# Exploring a nanobody interface with trigger factor

The target is the FKBP-type PPIase domain of trigger factor from Mycobacterium leprae.

Target sequence: GDFVSIDLSATINGEKVPNADAEGLSHEVGYGRLIAGLDDALVGLSAGESRVFTTQLATSKHAGQDAEVIVTVKSVKERELP

Starting nanobody, numbered sequentially along the chain: QLQLVESGGGLVQAGGSMRLSCAASGSIFFYRMGWHRQAPGKQRELVAAIEFDPVRYDDSVKGRFTISRDNTKNTVYLQMNSLKVEDTAVYYCAREERGHRIDYYWGQGTQVTVSS

A model of the two together, with the target as the first chain:
């Protein structure tokens, strides 16, 4: 599907994960190649809305730790015409 | 523009070890990052990838290569052990770009040459 522009941030045990943020990241909904759980968290969100979801970070430094990720939808764009 | 710069390549004898680094000009945290390689006369192939879910390796390097990342430095590493002549290739760092299909931001590559 649709492309969304989103902001992301993550915490582990209530502490901000360094550099774990993105502003205006472009993402195609339904193509879950970014992080597990993101597409489910985006279901039903409109521009300006946010959701928190839990996922495991698979980095070698934090492998296996649960993180809370806040996703905010900035805009929704329809797929480019063929 | 995101830029990826690889370093650490060079000449190494078979059985030796080498560590590649990839410095990114922006955040890599929320992106799948990977190392690919291209040997003479062959297509570019994935060697290892790292994201929030499990690390993935090509079977030919599993147990010998380790991908890792340091998100505070926006840097990805490839530790290569027990190197073989067939590991000789240009190694490229990549960040996945979202679109209708998987596309990547690519670095310029670093040459790894394994001599017997």
């Amino acid at each position: 599907g649709d492309f969304v522009s989103i902001d992301l941030s993550a915490t582990i045990n209530g502490e901000k994960v360094p550099n774990a943020d993105a502003e205006g990241l472009s993402h195609e909904v339904g193509y879950g190649r970014l992080i597990a759980g993101l597409d489910d968290a985006l279901v039903g969100l409109s521009a300006g809305e946010s959701r928190v979801f839990t996922t495991q970070l698979a980095t070698s430094k934090h492998a296996g730790q649960d993180a809370e990720v806040i996703v905010t939808v900035k805009s929704v764009k329809e797929r480019e015409l063929p | 523009q995101l830029q990826l710069v690889e370093s650490g390549g060079g000449l190494v004898q078979a059985g030796g070890s080498m560590r590649l680094s990839c410095a990114a000009s922006g955040s890599i945290f929320f992106y799948r990052m990977g190392w690919h390689r291209q040997a003479p006369g062959k297509q570019r192939e994935l060697v290892a990838a790292i994201e929030f879910d499990p690390v993935r390796y090509d079977d030919s390097v599993k147990g010998r290569f380790t991908i890792s990342r340091d998100n505070t430095k926006n840097t990805v590493y490839l530790q290569m052990n027990s190197l073989k002549v067939e590991d000789t290739a240009v190694y490229y760092c990549a960040r996945e770009e979202r679109g209708h299909r998987i596309d990547y931001y690519w670095g310029q590559g670093t040459q790894v040459t394994v001599s017997s």

Every structure and every change in binding described here is a computational prediction, and none has been confirmed by measurement.

## 1. F52L

Is F52L, in the binder's CDR2 loop, predicted to improve on the starting design?

Result: No, the two are roughly equal. Leucine keeps the position hydrophobic while removing the aromatic ring. Neither version settles into a reliable position on the target, so there are no contacts to compare. The starting design remains the template, the best design so far and the one on which each mutant is built.

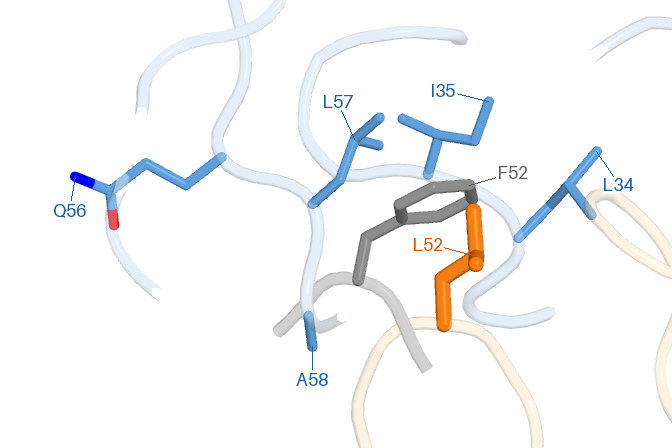
F52L, with the old side chain in gray, the new one in orange and target residues including Ile35 and Leu57 in blue. The close-ups each come from a single predicted structure, whose polar contacts are dashed; only those that persist from model to model count as bonds in the text.

## 2. R98Q

Does R98Q, in CDR3, make the modelled binder stick better?

Result: No, predicted binding stays roughly where it was. Glutamine removes a positive charge but is still long and polar. The binder's placement remains uncertain, and the template keeps Arg98.

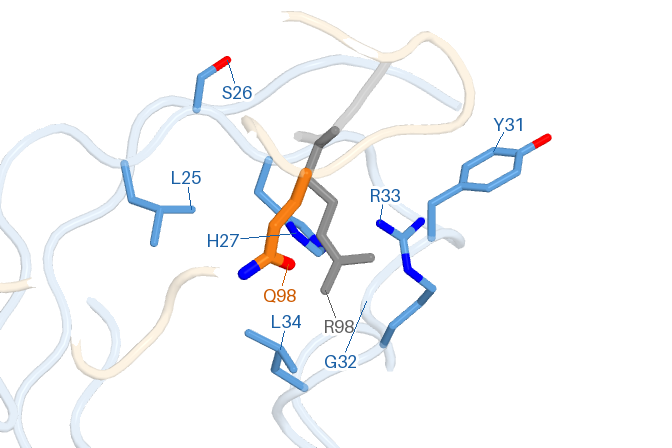
R98Q, shown with target residues including Ser26, His27, Tyr31 and Arg33.

## 3. G99K

Does G99K sacrifice predicted binding strength?

Result: No, computed strength is about the same. Lysine adds a charge to CDR3 and restricts the backbone more than glycine does, but no dependable binding mode emerges. Gly99 stays.

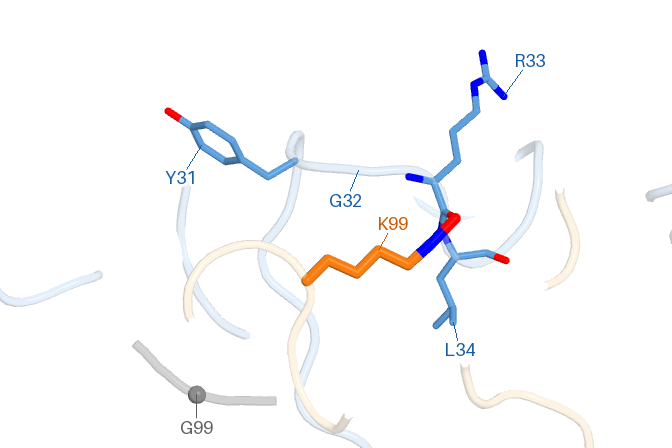
G99K, with the old binder laid onto the new pose and target Tyr31, Gly32, Arg33 and Leu34 drawn.

## 4. F52L/D53Q/H100Y/I102P

How does F52L/D53Q/H100Y/I102P rate: does it help, hurt or make no difference?

Result: It is predicted to be neutral. CDR2 loses a ring and a negative charge, while CDR3 receives a tyrosine and a rigid proline. The modelled complex is still too uncertain to interpret, and the template is unchanged.

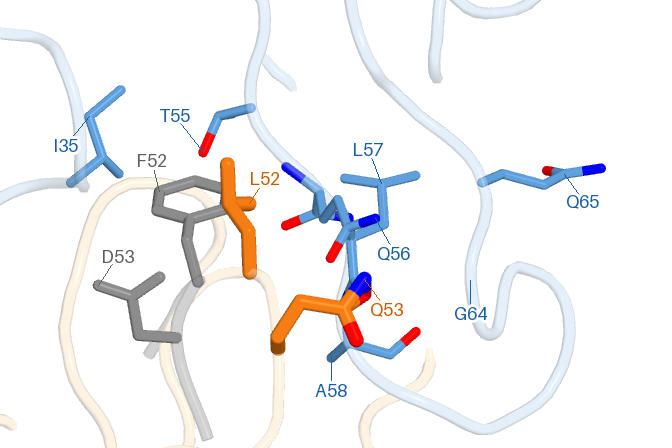
F52L and D53Q, shown with target residues including Ile35, Thr55, Gln56 and Leu57.

## 5. F52L/D53M/P54G/H100E

Were the binder to carry F52L/D53M/P54G/H100E, how would it fare relative to the template?

Result: Far better, by prediction. The binder now takes up a well-defined position. In CDR2, Leu52 rests against target Ile35 and Leu57, and its backbone hydrogen-bonds to the backbone of target Ala58 and Thr59. Binder Met53 lies against target Ile35, Ala36 and Leu57, while Gly54 only grazes target Ala58 and Thr59. In CDR3, Glu100 meets target Phe3 and forms a salt bridge with target Lys77.

Methionine plausibly suits this hydrophobic patch better than a charged aspartate, and replacing proline with glycine may free the loop to pair with the target's backbone. No single mutation can take the credit, although F52L alone was not enough. All four go into the new template.

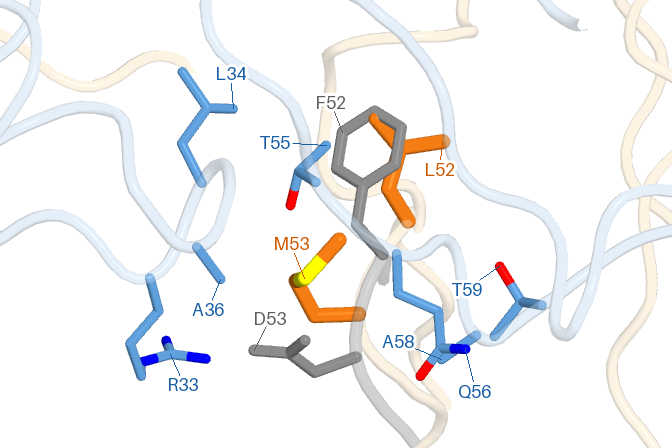
F52L and D53M, shown with target residues including Leu34, Ala36, Ala58 and Thr59.

## 6. R98Y

Is R98Y harmful or helpful to the modelled complex?

Result: Neither, it is roughly neutral. Binder Arg98 sits near target Arg33, another positive charge. Tyrosine removes that pairing, keeps the backbone hydrogen bond to target Ser26 and lies against target Phe3, His27, Glu28 and Arg33, with a hydrogen bond to Glu28. Meanwhile, binder Leu52 loses its backbone pairing with target Thr59, which may offset the gains. The template keeps Arg98.

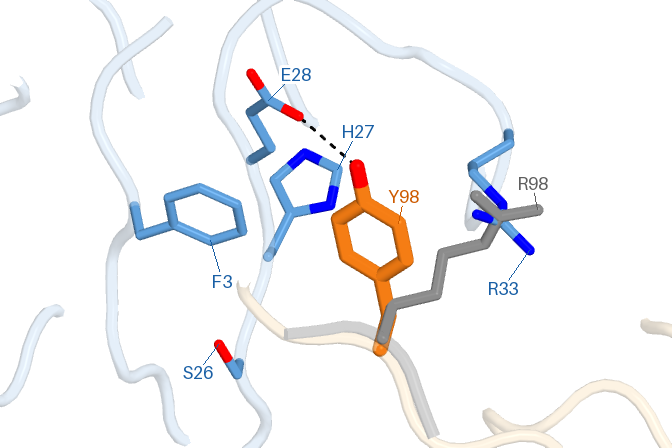
R98Y, shown with target Phe3, Ser26, His27, Glu28 and Arg33.

## 7. E51T

Is E51T, in CDR2, predicted to be an improvement on the template?

Result: Yes, an improvement. Binder Glu51 forms a salt bridge with target Arg33 and a backbone hydrogen bond to target Thr59, and threonine keeps only the latter. Framework Asn74 gains a contact with target Asn19, but binder Leu52 leaves target Ile35, and hydrogen bonds to target Ser26 and Ser60 disappear.

These contacts do not readily explain the gain. One possibility is that a compact, neutral side chain costs less to bring into the interface than a glutamate, whose salt bridge may not repay the loss of surrounding water. Thr51 joins the template.

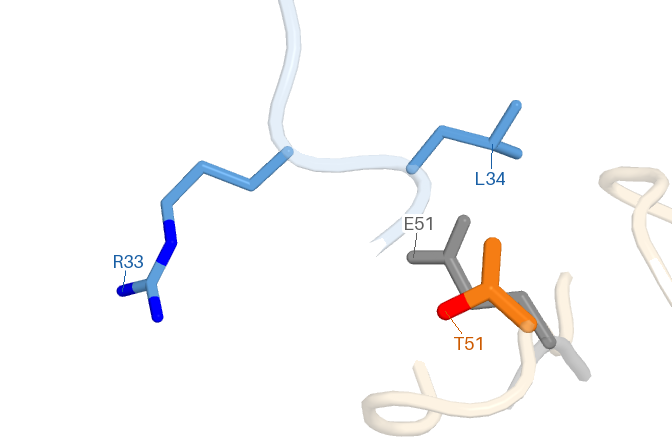
E51T, shown with target Arg33 and Leu34.

## 8. L52Y

Is L52Y expected to make the binder stick better?

Result: No, it makes predicted binding far worse. Like leucine, Tyr52 touches target Leu57 and pairs with the backbone of target Ala58 and Thr59. It also reaches target Ile35, Thr55 and Gln56, and hydrogen-bonds to Thr55 and the backbone of target Ala36.

The losses appear in CDR1. Binder Phe29 leaves target Ala10 and Val17 for Leu57, and binder Phe30 loses target Ser9. The larger side chain may win its local contacts by unseating the neighboring loop. Leu52 stays.

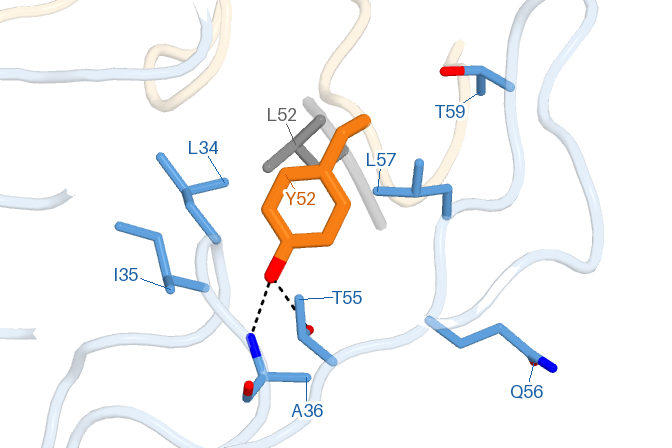
L52Y, shown with target residues including Ile35, Ala36, Thr55, Gln56 and Leu57.

## 9. G99R

Does G99R give up any binding strength in the prediction?

Result: No, predicted strength is preserved. Glycine and arginine alike only brush target Phe3 and Ser26. Binder Glu100 loses its contact with target Phe3 and its salt bridge with Lys77, while binder Thr51 gains target Leu34 and binder Arg98 recovers its backbone hydrogen bond to target Ser26. The even trade suggests that this salt bridge is replaceable. The template keeps Gly99.

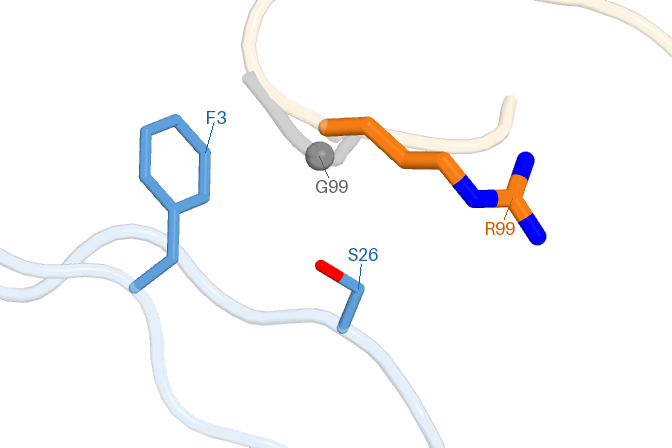
G99R, shown with target Phe3 and Ser26.

## 10. R32W/I50F/L52N/E100M

Does R32W/I50F/L52N/E100M help, hurt or come out neutral?

Result: It hurts predicted binding badly. Binder Asn52 gives up leucine's contacts with target Leu57, Ala58 and Thr59, pairing instead with the backbone of target Leu34 and touching Ile35. Binder Thr51 likewise moves from target Thr59 to Arg33, and binder Phe29 again leaves target Ala10 and Val17.

In CDR1, Trp32 leans on target Arg33, where arginine had skimmed target Leu34. Binder Phe50 touches target Thr59 as isoleucine did, and binder Met100 keeps target Phe3 but cannot form the salt bridge. CDR2 appears to have slipped along the target, though the blame cannot be assigned to one mutation. None is kept.

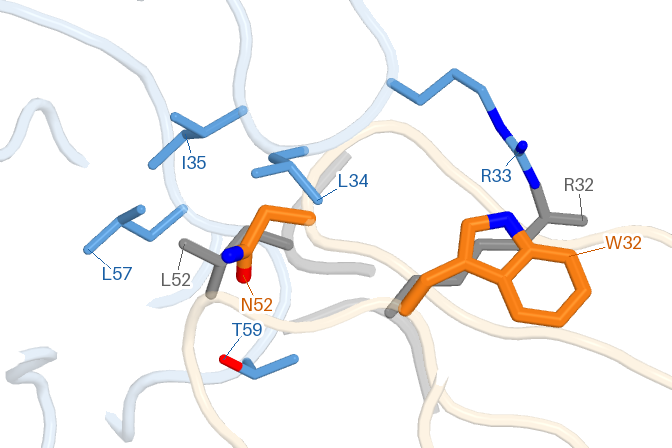
L52N and R32W, shown with target Arg33, Leu34, Ile35, Leu57 and Thr59.

## 11. R32I

If the binder carried R32I, how would it compare with the template?

Result: It is predicted to bind better. Binder Arg32 makes only glancing contact with target Leu34, whereas isoleucine nestles against both Leu34 and Tyr31 of the target. A branched hydrophobic side chain probably suits these aliphatic and aromatic neighbors better than a long, charged one. No other contacts change, which supports a local explanation. Ile32 joins the template.

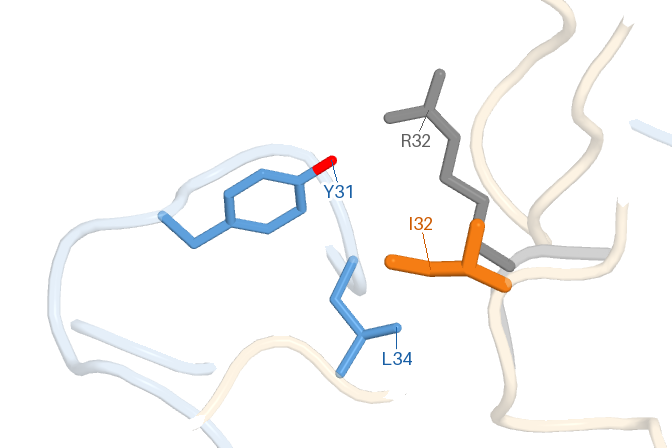
R32I, shown with target Tyr31 and Leu34.

## 12. M53D/V55P/E100Y/D103E

Is M53D/V55P/E100Y/D103E harmful or helpful to the complex?

Result: Harmful, according to the prediction. Binder Asp53 leaves the target patch of Ile35, Ala36 and Leu57 for a salt bridge with target Arg33 and a backbone pairing with Leu34. Binder Thr51 and Leu52 lose their hydrogen bonds to target Thr59, and the faint contact at binder position 55 moves from target Thr59 to Arg33.

In CDR3, Tyr100 still touches target Phe3 and Lys77 but lacks the salt bridge, and position 103 has no lasting contact either way. The displaced CDR2 is a plausible cause, although the four mutations are not separated here. The template is unchanged.

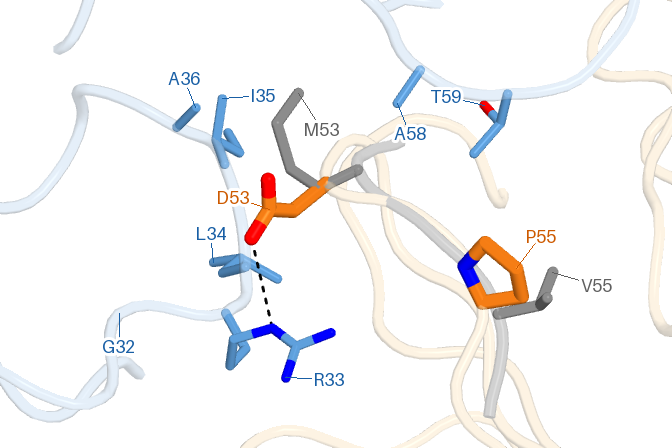
M53D and V55P, shown with target residues including Arg33, Leu34, Ile35 and Thr59.

## 13. G54S

Is G54S predicted to improve on the template?

Result: No, it is a large step backward. Serine, like glycine, hardly meets target Thr59, so direct contacts do not explain the drop. Farther away, CDR1 loosens: binder Ser27 loses its hydrogen bond to the backbone of target Asn19, Phe29 loses target Val17, and Phe30 loses target Ala10. New contacts, including a salt bridge from framework Asp70 to target Lys61, do not compensate.

Glycine allows backbone angles that are costly for other residues, and CDR2 may need that freedom for both loops to fit at once. Gly54 stays.

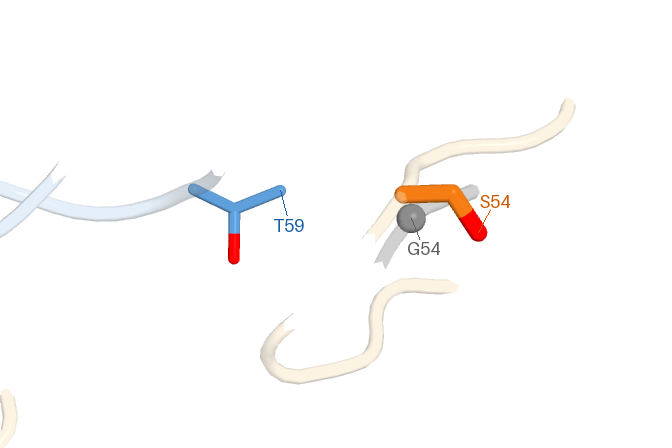
G54S, shown with target Thr59.

## 14. D103S

Does D103S make the modelled binder hold on more tightly?

Result: No, predicted binding stays about level. Neither aspartate nor serine makes a persistent contact from this CDR3 position, which probably explains the tolerance. Elsewhere, framework Thr72 gains a hydrogen bond to target Lys61, and binder Glu100 comes near the like charge of target Glu80. The template keeps Asp103.

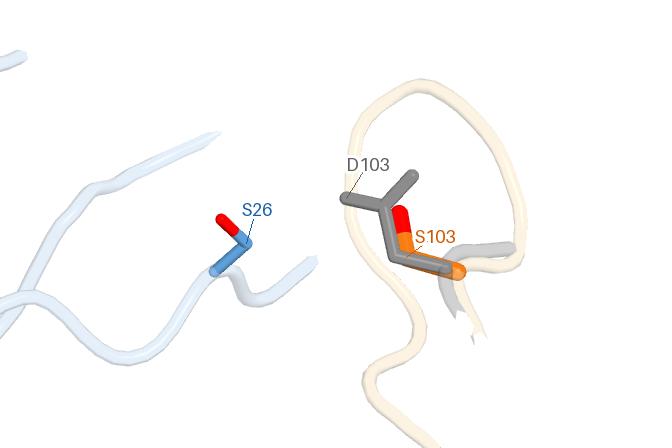
D103S, shown with target Ser26.

## 15. M53L

Does M53L sacrifice predicted binding strength?

Result: Yes, computed strength falls. Binder Leu53 keeps target Ile35 and Ala36 and adds Arg33 and Leu34, but no longer reaches target Leu57. Next door, binder Leu52 loses its backbone hydrogen bonding to target Thr59. Hydrophobicity alone seems insufficient, and methionine's longer, unbranched chain may span the patch in a way that leucine cannot. Met53 stays.

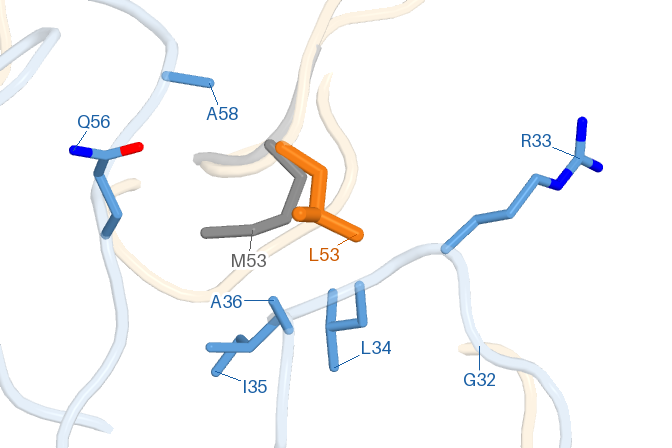
M53L, shown with target residues including Arg33, Leu34, Ile35 and Ala36.

## 16. M53Q

How does M53Q rate: helpful, harmful or neutral?

Result: It hurts predicted binding. Binder Gln53 touches target Arg33 and Ala36 and hydrogen-bonds to the Ala36 backbone, but gives up target Ile35 and Leu57. Binder Leu52 again loses its bonds to target Thr59, and binder Phe30 loses target Ala10. Glutamine has about the reach of methionine, so its polar tip is the likely mismatch. The template keeps Met53.

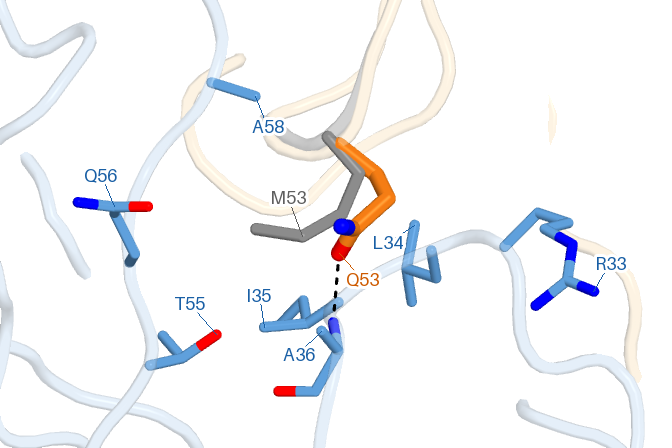
M53Q, shown with target residues including Arg33, Ile35 and Ala36.

## The resulting design

The best design carries R32I/E51T/F52L/D53M/P54G/H100E. It is predicted to bind far better than the starting nanobody, and its interface is modelled with confidence.

Final sequence: QLQLVESGGGLVQAGGSMRLSCAASGSIFFYIMGWHRQAPGKQRELVAAITLMGVRYDDSVKGRFTISRDNTKNTVYLQMNSLKVEDTAVYYCAREERGERIDYYWGQGTQVTVSS

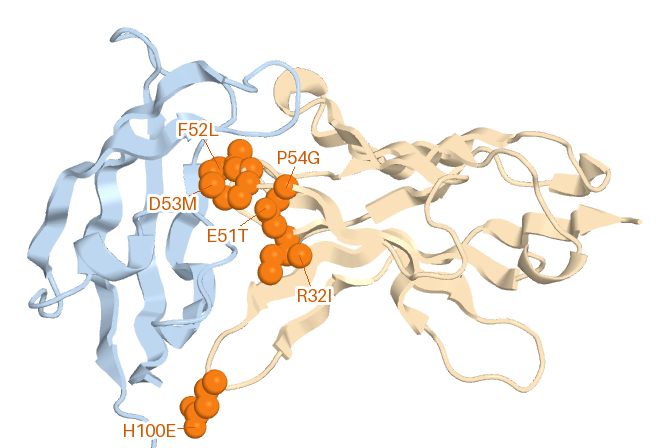
The whole final complex, with the target in pale blue, the binder in pale orange and the side chains that differ from the start as orange spheres.

## What this target wants from a binder

The predictions favor a CDR2 that lays its backbone along target Ala58 and Thr59 while covering the hydrophobic patch of Ile35, Ala36 and Leu57. On the binder, that means a small, neutral threonine at 51, a medium-sized leucine at 52, a long, flexible, nonpolar methionine at 53 and glycine at 54.

In CDR1, they favor a branched hydrophobic residue at 32, against target Tyr31 and Leu34. The binder's aromatic Phe29 and Phe30 cover the target surface around Ala10 and Ala20, and binder Tyr31 rests on target Ala22 and Leu25. These three are never mutated here, but every large predicted loss includes Phe29 parting from target Val17.

CDR3 looks more forgiving. Binder Glu100 meets target Phe3 and Lys77, although its salt bridge appears replaceable, and the single mutations tried at 98, 99 and 103 change little.

The predictions argue against tyrosine at binder position 52, leucine or a polar residue at 53, serine at 54, and combinations that draw CDR2 away from target Thr59 toward Arg33. They favor keeping CDR1 and CDR2 seated together over adding hydrogen bonds or salt bridges at any one position.